The target is a helix-hairpin-helix domain-containing protein from Methylobacteriaceae.

Target sequence, possibly a single domain of that protein: MTPLAESPPLNADRSETQQASDNSGPAAVSVVDLNTASVAELNGLKGGGMIGRAIAQRRPYASVDQLLSKRVLSRSTYERIKNQVTVR

Starting nanobody, numbered sequentially along the chain rather than by an antibody scheme: EVQLVESGGGLVQPGGSLRLSCTASGMTFDNYIMGWYRQAPGNQRELAATITSTGNTAYADSVKGRFTISRDKNTVYLQMNSLKPEDTAVYYCHLAELPEYGGSPEYWGQGTQVTVSS

Predicted starting complex, target first:
């Protein structure tokens, strides 16, 4: 769970996340929770730009794909950031 | 210090209804997002419903239209209608502080069993 931020509780994630997170840059970045992350954290998502306020203003989310179904992000922006975020 | 008291679970037939409640005590939770997670045997825990301090809600697709989350001060409720066998799970109350107010630790209930079976 916890420092476990880079090992989410999904069964495959423990080994897959550790080995396959190259899209997140040179060091693994903690997965950011859509419902509780700060605007600053959300603005730091790789490839997202200044999306933090837009995300925070349309909280809450029950799944990551609600960024699209609630029309919070464009599909292109969503595709770039979807693996960096979660709903805890 | 902080205590969560969950209630309302049980055994119900398909098509039935249950109302879960979770009361938090020990402090004021005005700046918290509240929710209900569920975990069926062999599955990962999933968020079923959540509600912000301003009353905005979100639901998992699997429960949308059947479940309604609401809150009153430090109590969060989940009205579950048209229950199906796949709703069988342990349901956990969850509270997390919004980051604008500190982003302190989150709190989890001990879980309440909901069983939907003929």
């Amino acid at each position: 769970m916890t420092p476990l931020a880079e090992s989410p509780p999904l069964n495959a994630d423990r080994s897959e996340t550790q080995q396959a997170s190259d899209n997140s840059g040179p060091a693994a970045v903690s997965v950011v929770d859509l419902n509780t992350a700060s605007v600053a954290e959300l603005n730091g998502l790789k490839g997202g730009g200044m999306i933090g306020r837009a995300i925070a203003q349309r909280r809450p989310y029950a799944s990551v794909d609600q960024l699209l179904s609630k029309r919070v992000l464009s599909r292109s922006t969503y595709e770039r950031i979807k693996n960096q975020v979660t709903v805890r | 210090e902080v205590q969560l008291v969950e209630s309302g679970g049980g055994l119900v037939q398909p098509g039935g209804s249950l109302r879960l409640s979770c009361t938090a005590s020990g402090m004021t939770f005005d700046n918290y997002i509240m929710g209900w997670y569920r975990q069926a045997p062999g599955n990962q825990r999933e968020l079923a419903a959540t509600i912000t301090s301003t009353g905005n809600t979100a639901y998992a697709d699997s429960v949308k239209g059947r479940f309604t989350i609401s809150r009153d001060k430090n109590t969060v409720y989940l009205q579950m209608n048209s229950l199906k066998p796949e709703d069988t799970a342990v349901y956990y109350c969850h509270l997390a502080e919004l980051p604008e107010y500190g982003g302190s630790p989150e709190y989890w209930g001990q879980g309440t069993q909901v069983t939907v079976s003929s």

All the structures and binding effects described here came from computational prediction, not from experiments at the bench.

The first candidate carried E100→K in the nanobody's CDR3, and it was a poorer predicted binder than the starting design. E100 had no persistent contact with the target, yet with lysine there the complex could not be modelled reliably. Reversing the charge may have disturbed the loop or its electrostatic surroundings, but no lost contact accounted for the result.

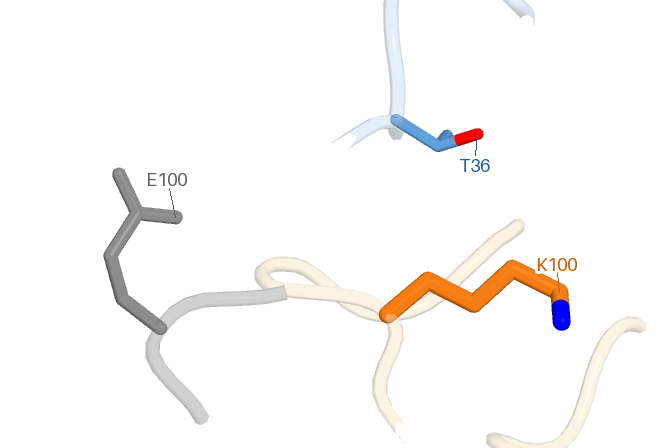
E100→K near target T36, overlaid on the earlier pose, with the old side chain in gray, the new one in orange and target residues in blue. Each close-up shows one of several predicted models, with close polar atoms joined by dashes; the text goes by what most predictions agree on, which may be fewer bonds.

G103→P, further along CDR3, improved predicted binding. Neither glycine nor proline engaged the target consistently, but the contacts around them were rearranged. Binder P99 let go of target T36, A37 and S38, while binder L98 settled against T36 and binder S104 formed a hydrogen bond to its backbone. Proline restricts a backbone that glycine leaves very flexible, so it probably favored a loop shape that presented these neighbors better. This candidate became the incumbent, the design to beat.

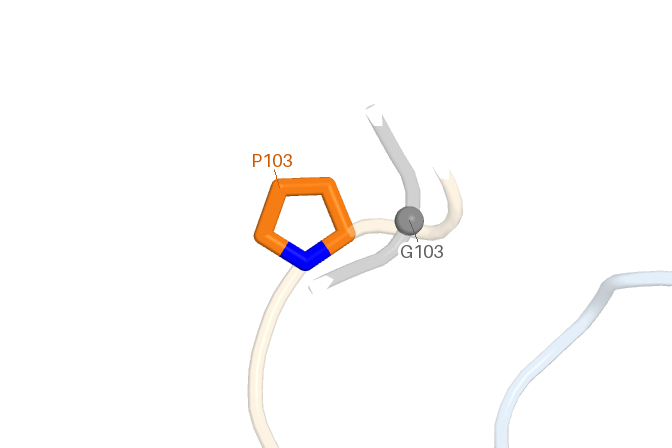
G103→P, with no target residue near enough to be shown.

With A58→L in CDR2, predicted binding was far weaker. The alanine had lain against target P60, Y61 and A62, and the leucine version could not be placed on the target with any certainty. A methyl group already meeting three residues suggested a tight fit, in which a longer, branched side chain would likely push the surfaces apart.

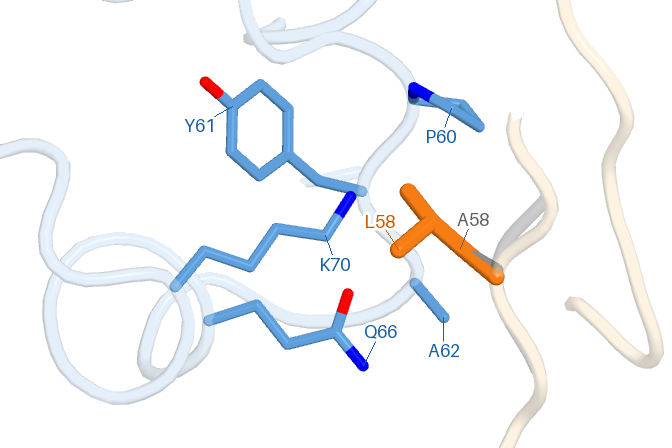
A58→L overlaid on the earlier pose, beside target P60, Y61, A62, Q66 and K70.

Shortening a CDR1 side chain, I33→V, brought a large predicted loss. The isoleucine had rested on target N35, and with valine the binding mode became uncertain. Valine keeps the branching and hydrophobic character but is one carbon shorter, so it may simply have failed to reach across the gap.

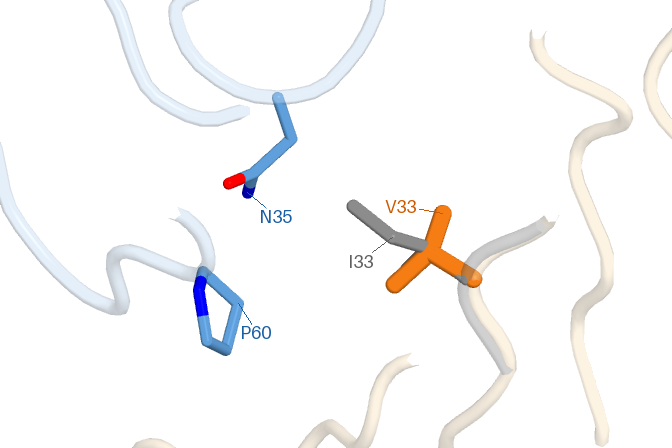
I33→V overlaid on the earlier pose, with target N35 and P60.

The CDR3 swap L98→N was predicted to be very harmful. Leucine had supplied nonpolar contact with target T36, whereas the asparagine candidate had no dependable placement. The two side chains are of broadly similar size, which pointed to polarity: an amide is costly to bury unless it finds hydrogen-bond partners.

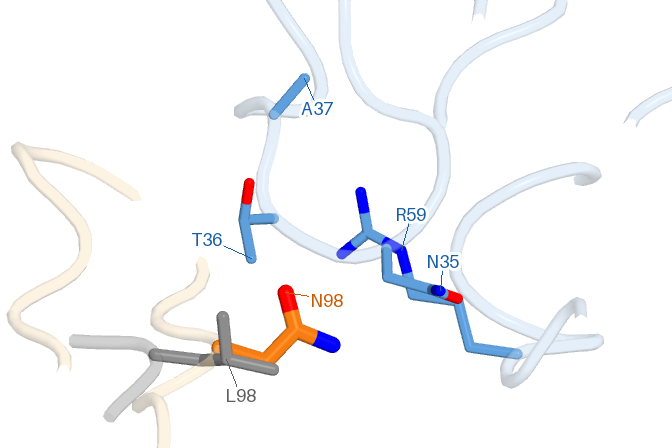
L98→N overlaid on the earlier pose, among target N35, T36, A37 and R59.

Y59→P in CDR2 left predicted binding essentially unchanged. In this incumbent the tyrosine only grazed target A62 and Q66. Proline kept a light touch on A62, and elsewhere binder I33 picked up contact with target P60. The aromatic ring seemed to contribute little at this stage, but the swap offered no clear advantage and was not kept.

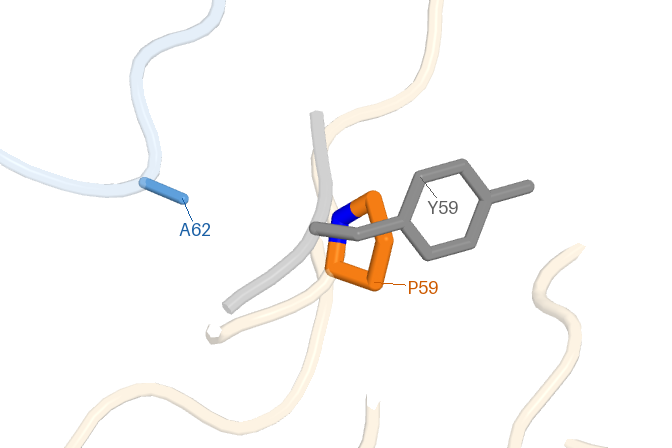
Y59→P next to target A62.

The next candidate combined N56→D and T57→W in CDR2, and it was a better predicted binder. Position 56 lightly brushed target R59 and P60 both before and after. T57 had marginal contact with target P60 and K70, and the tryptophan kept only that with P60. The aspartate might have benefited from the positive charge of target R59, though no salt bridge appeared, or the tryptophan might have steadied the loop. These sparse contacts did not explain the gain, and neither swap could be credited alone. Both passed into the new incumbent.

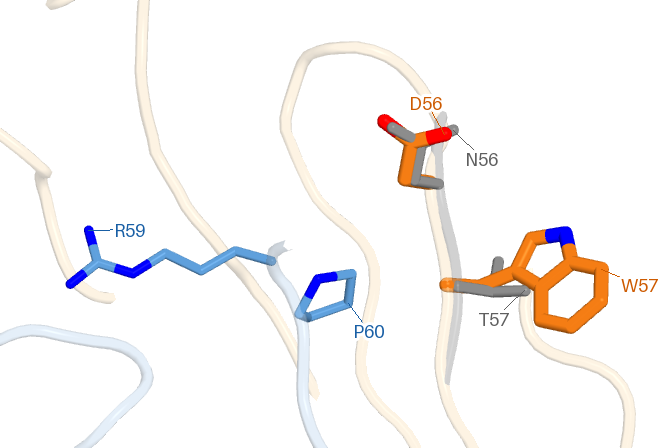
N56→D and T57→W near target R59 and P60, with the old binder overlaid on the new pose.

Back in CDR1, I33→L was predicted to be harmless, though no real improvement. Leucine met target N35 as isoleucine had, with a shift in the nanobody's overall position. Set beside the valine result, this suggested that the size and reach of the side chain mattered more than where it branched. The incumbent kept its isoleucine.

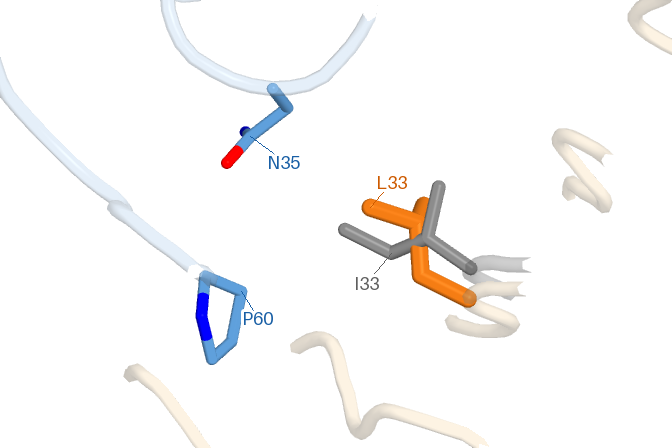
I33→L with target N35 and P60.

E106→D in CDR3 gave a predicted gain. Glutamate had formed a salt bridge with target R88, the C-terminal residue, and aspartate preserved it. With one methylene fewer, aspartate has less freedom to lose on pairing and may have held the charge in a better position. That remained an inference, since the contact was of the same kind in both. D106 was carried forward.

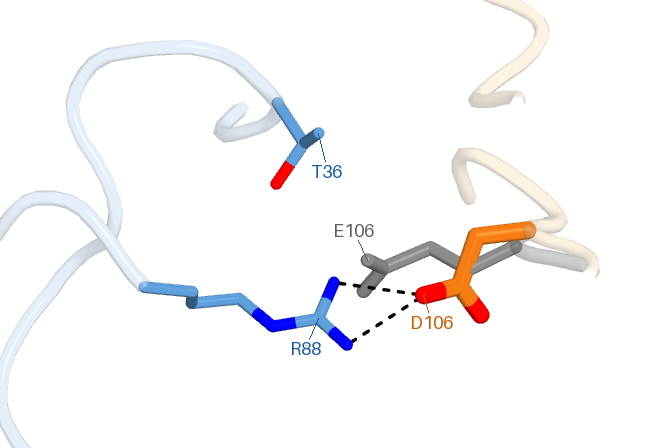
E106→D alongside target T36 and R88.

Predicted binding was sharply reduced by I33→Y in CDR1. Where isoleucine had fitted against target N35, tyrosine left the complex without a well-defined arrangement. Its long, rigid ring and hydroxyl were probably more than the space could hold. Taken together, the swaps here suggested a narrow window, with valine too small, tyrosine too large, and isoleucine or leucine about the size required.

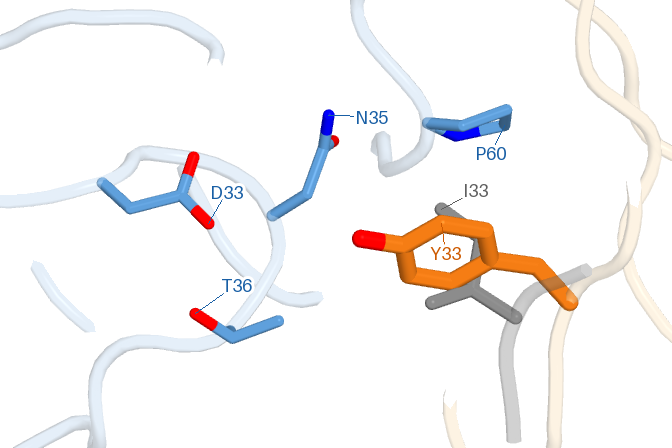
I33→Y among target D33, N35, T36 and P60.

A96→H, near the beginning of CDR3, made a much poorer predicted binder. The alanine had been just within reach of target T36, and the histidine candidate could not be docked convincingly. A faint contact need not mean spare room, and a bulky, polar imidazole may have crowded either the target or the nanobody's own loop.

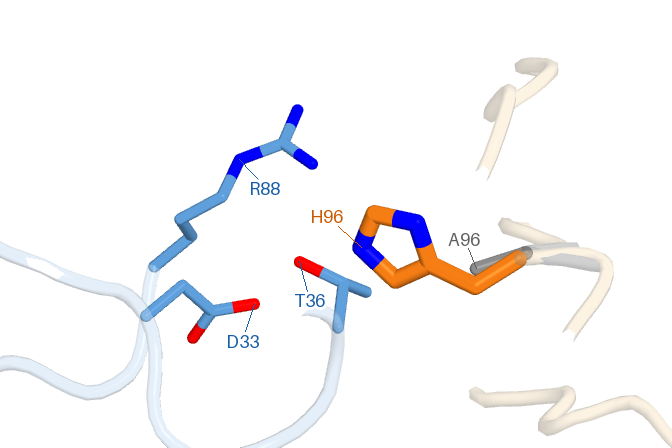
A96→H overlaid on the earlier pose, with target D33, T36 and R88.

A smaller step at the same position, A96→V, also weakened predicted binding greatly. Valine made fuller contact with target T36 than alanine had, but the hydrogen bond from binder S104 to the T36 backbone disappeared. The extra methyl groups plausibly altered how the loop sat on the threonine, buying some packing at the price of a more valuable polar interaction. Since valine is nonpolar, bulk looked like the problem it shared with histidine.

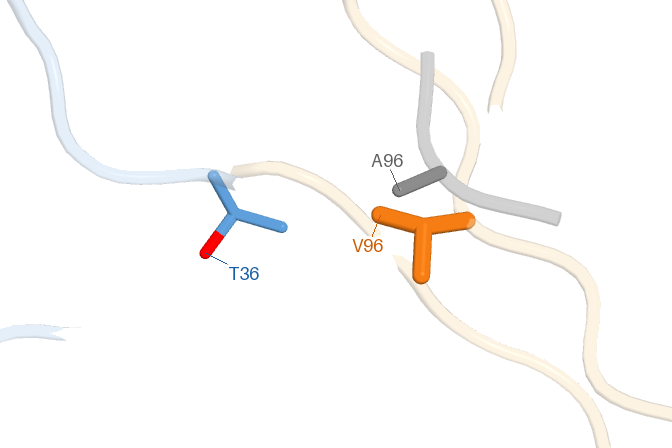
A96→V beside target T36.

The paired CDR3 swaps H94→Q and A96→L produced a large predicted loss. H94 had been at the fringe of target R88, and A96 at the fringe of target T36; with both replaced, no trustworthy binding mode emerged. Leucine fitted the pattern of larger residues faring badly at 96, but glutamine was never tried alone, so its share of the damage was unknown.

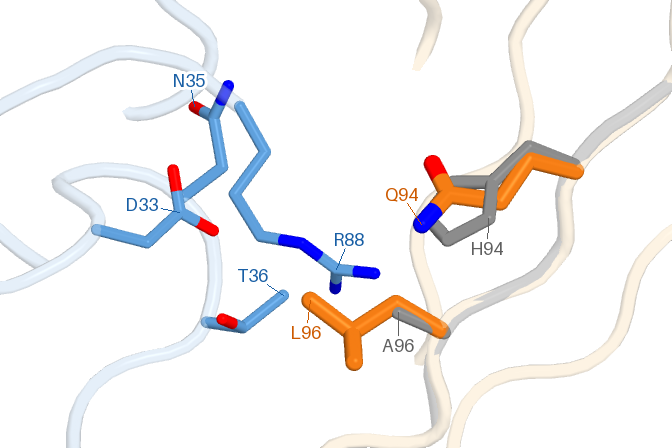
H94→Q and A96→L overlaid on the earlier pose, with target D33, N35, T36 and R88.

For L98→S in CDR3, predicted binding was much weaker. The leucine's contact with target T36 was gone, and serine made only glancing approaches to target N35 and R59. Both asparagine and serine had now fared badly here, consistent with a need for a sizeable hydrophobic side chain to cover T36.

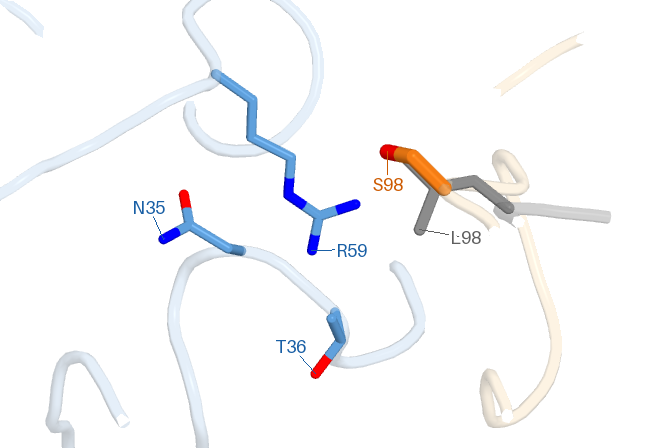
L98→S near target N35, T36 and R59.

S104→K, also in CDR3, was predicted to be severely harmful. Serine had hydrogen-bonded to the backbone of target T36, while lysine found no lasting partner and the nanobody shifted. Binder A96 gained contact with T36 and binder P99 with target S38. However, binder L98 came off T36, and binder Y59 lost the backbone hydrogen bond to target Q66 that it made in this incumbent. The short hydroxyl seemed to be an anchor that a long, charged side chain could not replace, with effects reaching as far as CDR2.

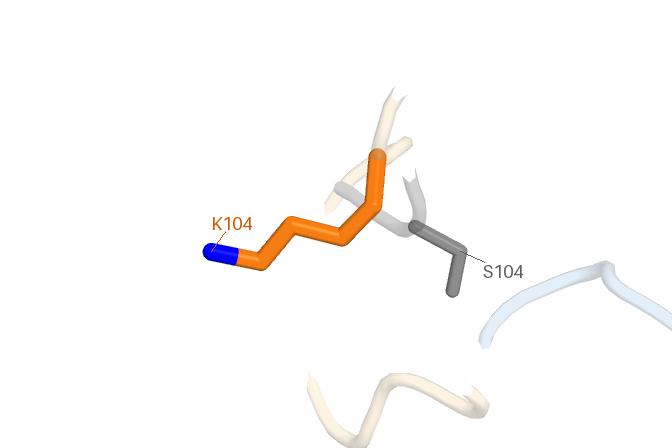
S104→K with the old binder overlaid on the new pose and no target residue near enough to be shown.

T50→P in CDR2 was predicted to be helpful. Proline sat against target P60 just as threonine had, while binder L47 and A58 both gave up contact with target A62. A compact nonpolar ring may have matched the target's proline better than a hydroxyl-bearing side chain, or it may have adjusted the local backbone. The contacts alone did not reveal why a design that lost some of them did better. This candidate became the incumbent.

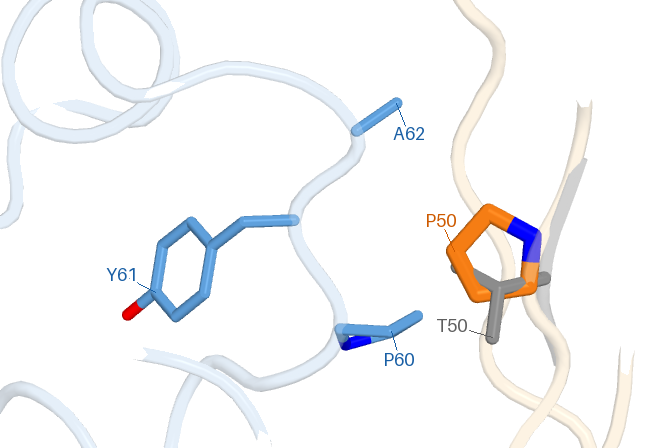
T50→P with target P60, Y61 and A62, the old binder overlaid on the new pose.

That design was the best of the run, carrying T50→P, N56→D, T57→W, G103→P and E106→D. Its predicted binding was far stronger than that of the starting nanobody, and its interface was modelled with confidence.

Final sequence: EVQLVESGGGLVQPGGSLRLSCTASGMTFDNYIMGWYRQAPGNQRELAAPITSTGDWAYADSVKGRFTISRDKNTVYLQMNSLKPEDTAVYYCHLAELPEYGPSPDYWGQGTQVTVSS

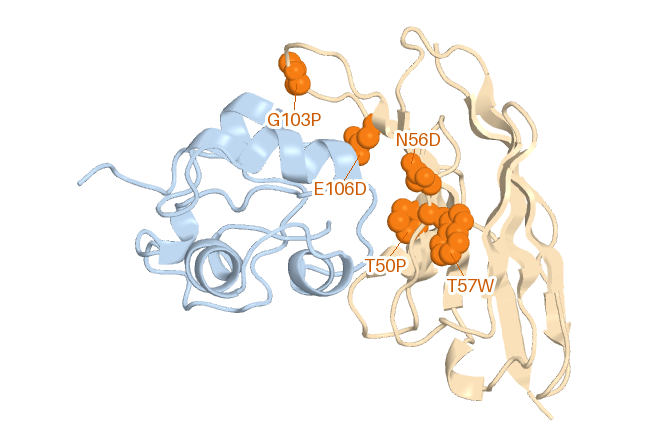
The whole final complex, with the target in pale blue, the binder in pale orange and the side chains that differ from the start as orange spheres.

What the predictions favored against this target was a close fit to its loops. Target N35 and T36 were especially demanding. They called for a medium-sized aliphatic residue, isoleucine or leucine, at binder 33, a hydrophobic leucine at 98, and a serine at 104 to hydrogen-bond with the T36 backbone. A small alanine at 96 and a proline at 103 appeared to support that arrangement.

Around target P60 and Y61, the preferred binder residues were compact: P50, T52 and A58, with the D56 and W57 pair at the edge. Target R88 took a salt bridge from binder 106, better as aspartate than glutamate. Framework Y37 and L47 lay against target R88 and V87, respectively, and binder Y59 made a backbone hydrogen bond to target Q66, although proline had been tolerated there earlier. Binder D61 remained near the like charge of target D65, a possible liability that was never tested.

The predictions argued against added bulk at binder 58 or 96, valine or tyrosine at 33, polar residues at 98, and lysine at 100 or 104. They favored keeping the snug contacts and the T36 hydrogen bond intact while refining loop shape and side-chain length around them, rather than adding contact for its own sake.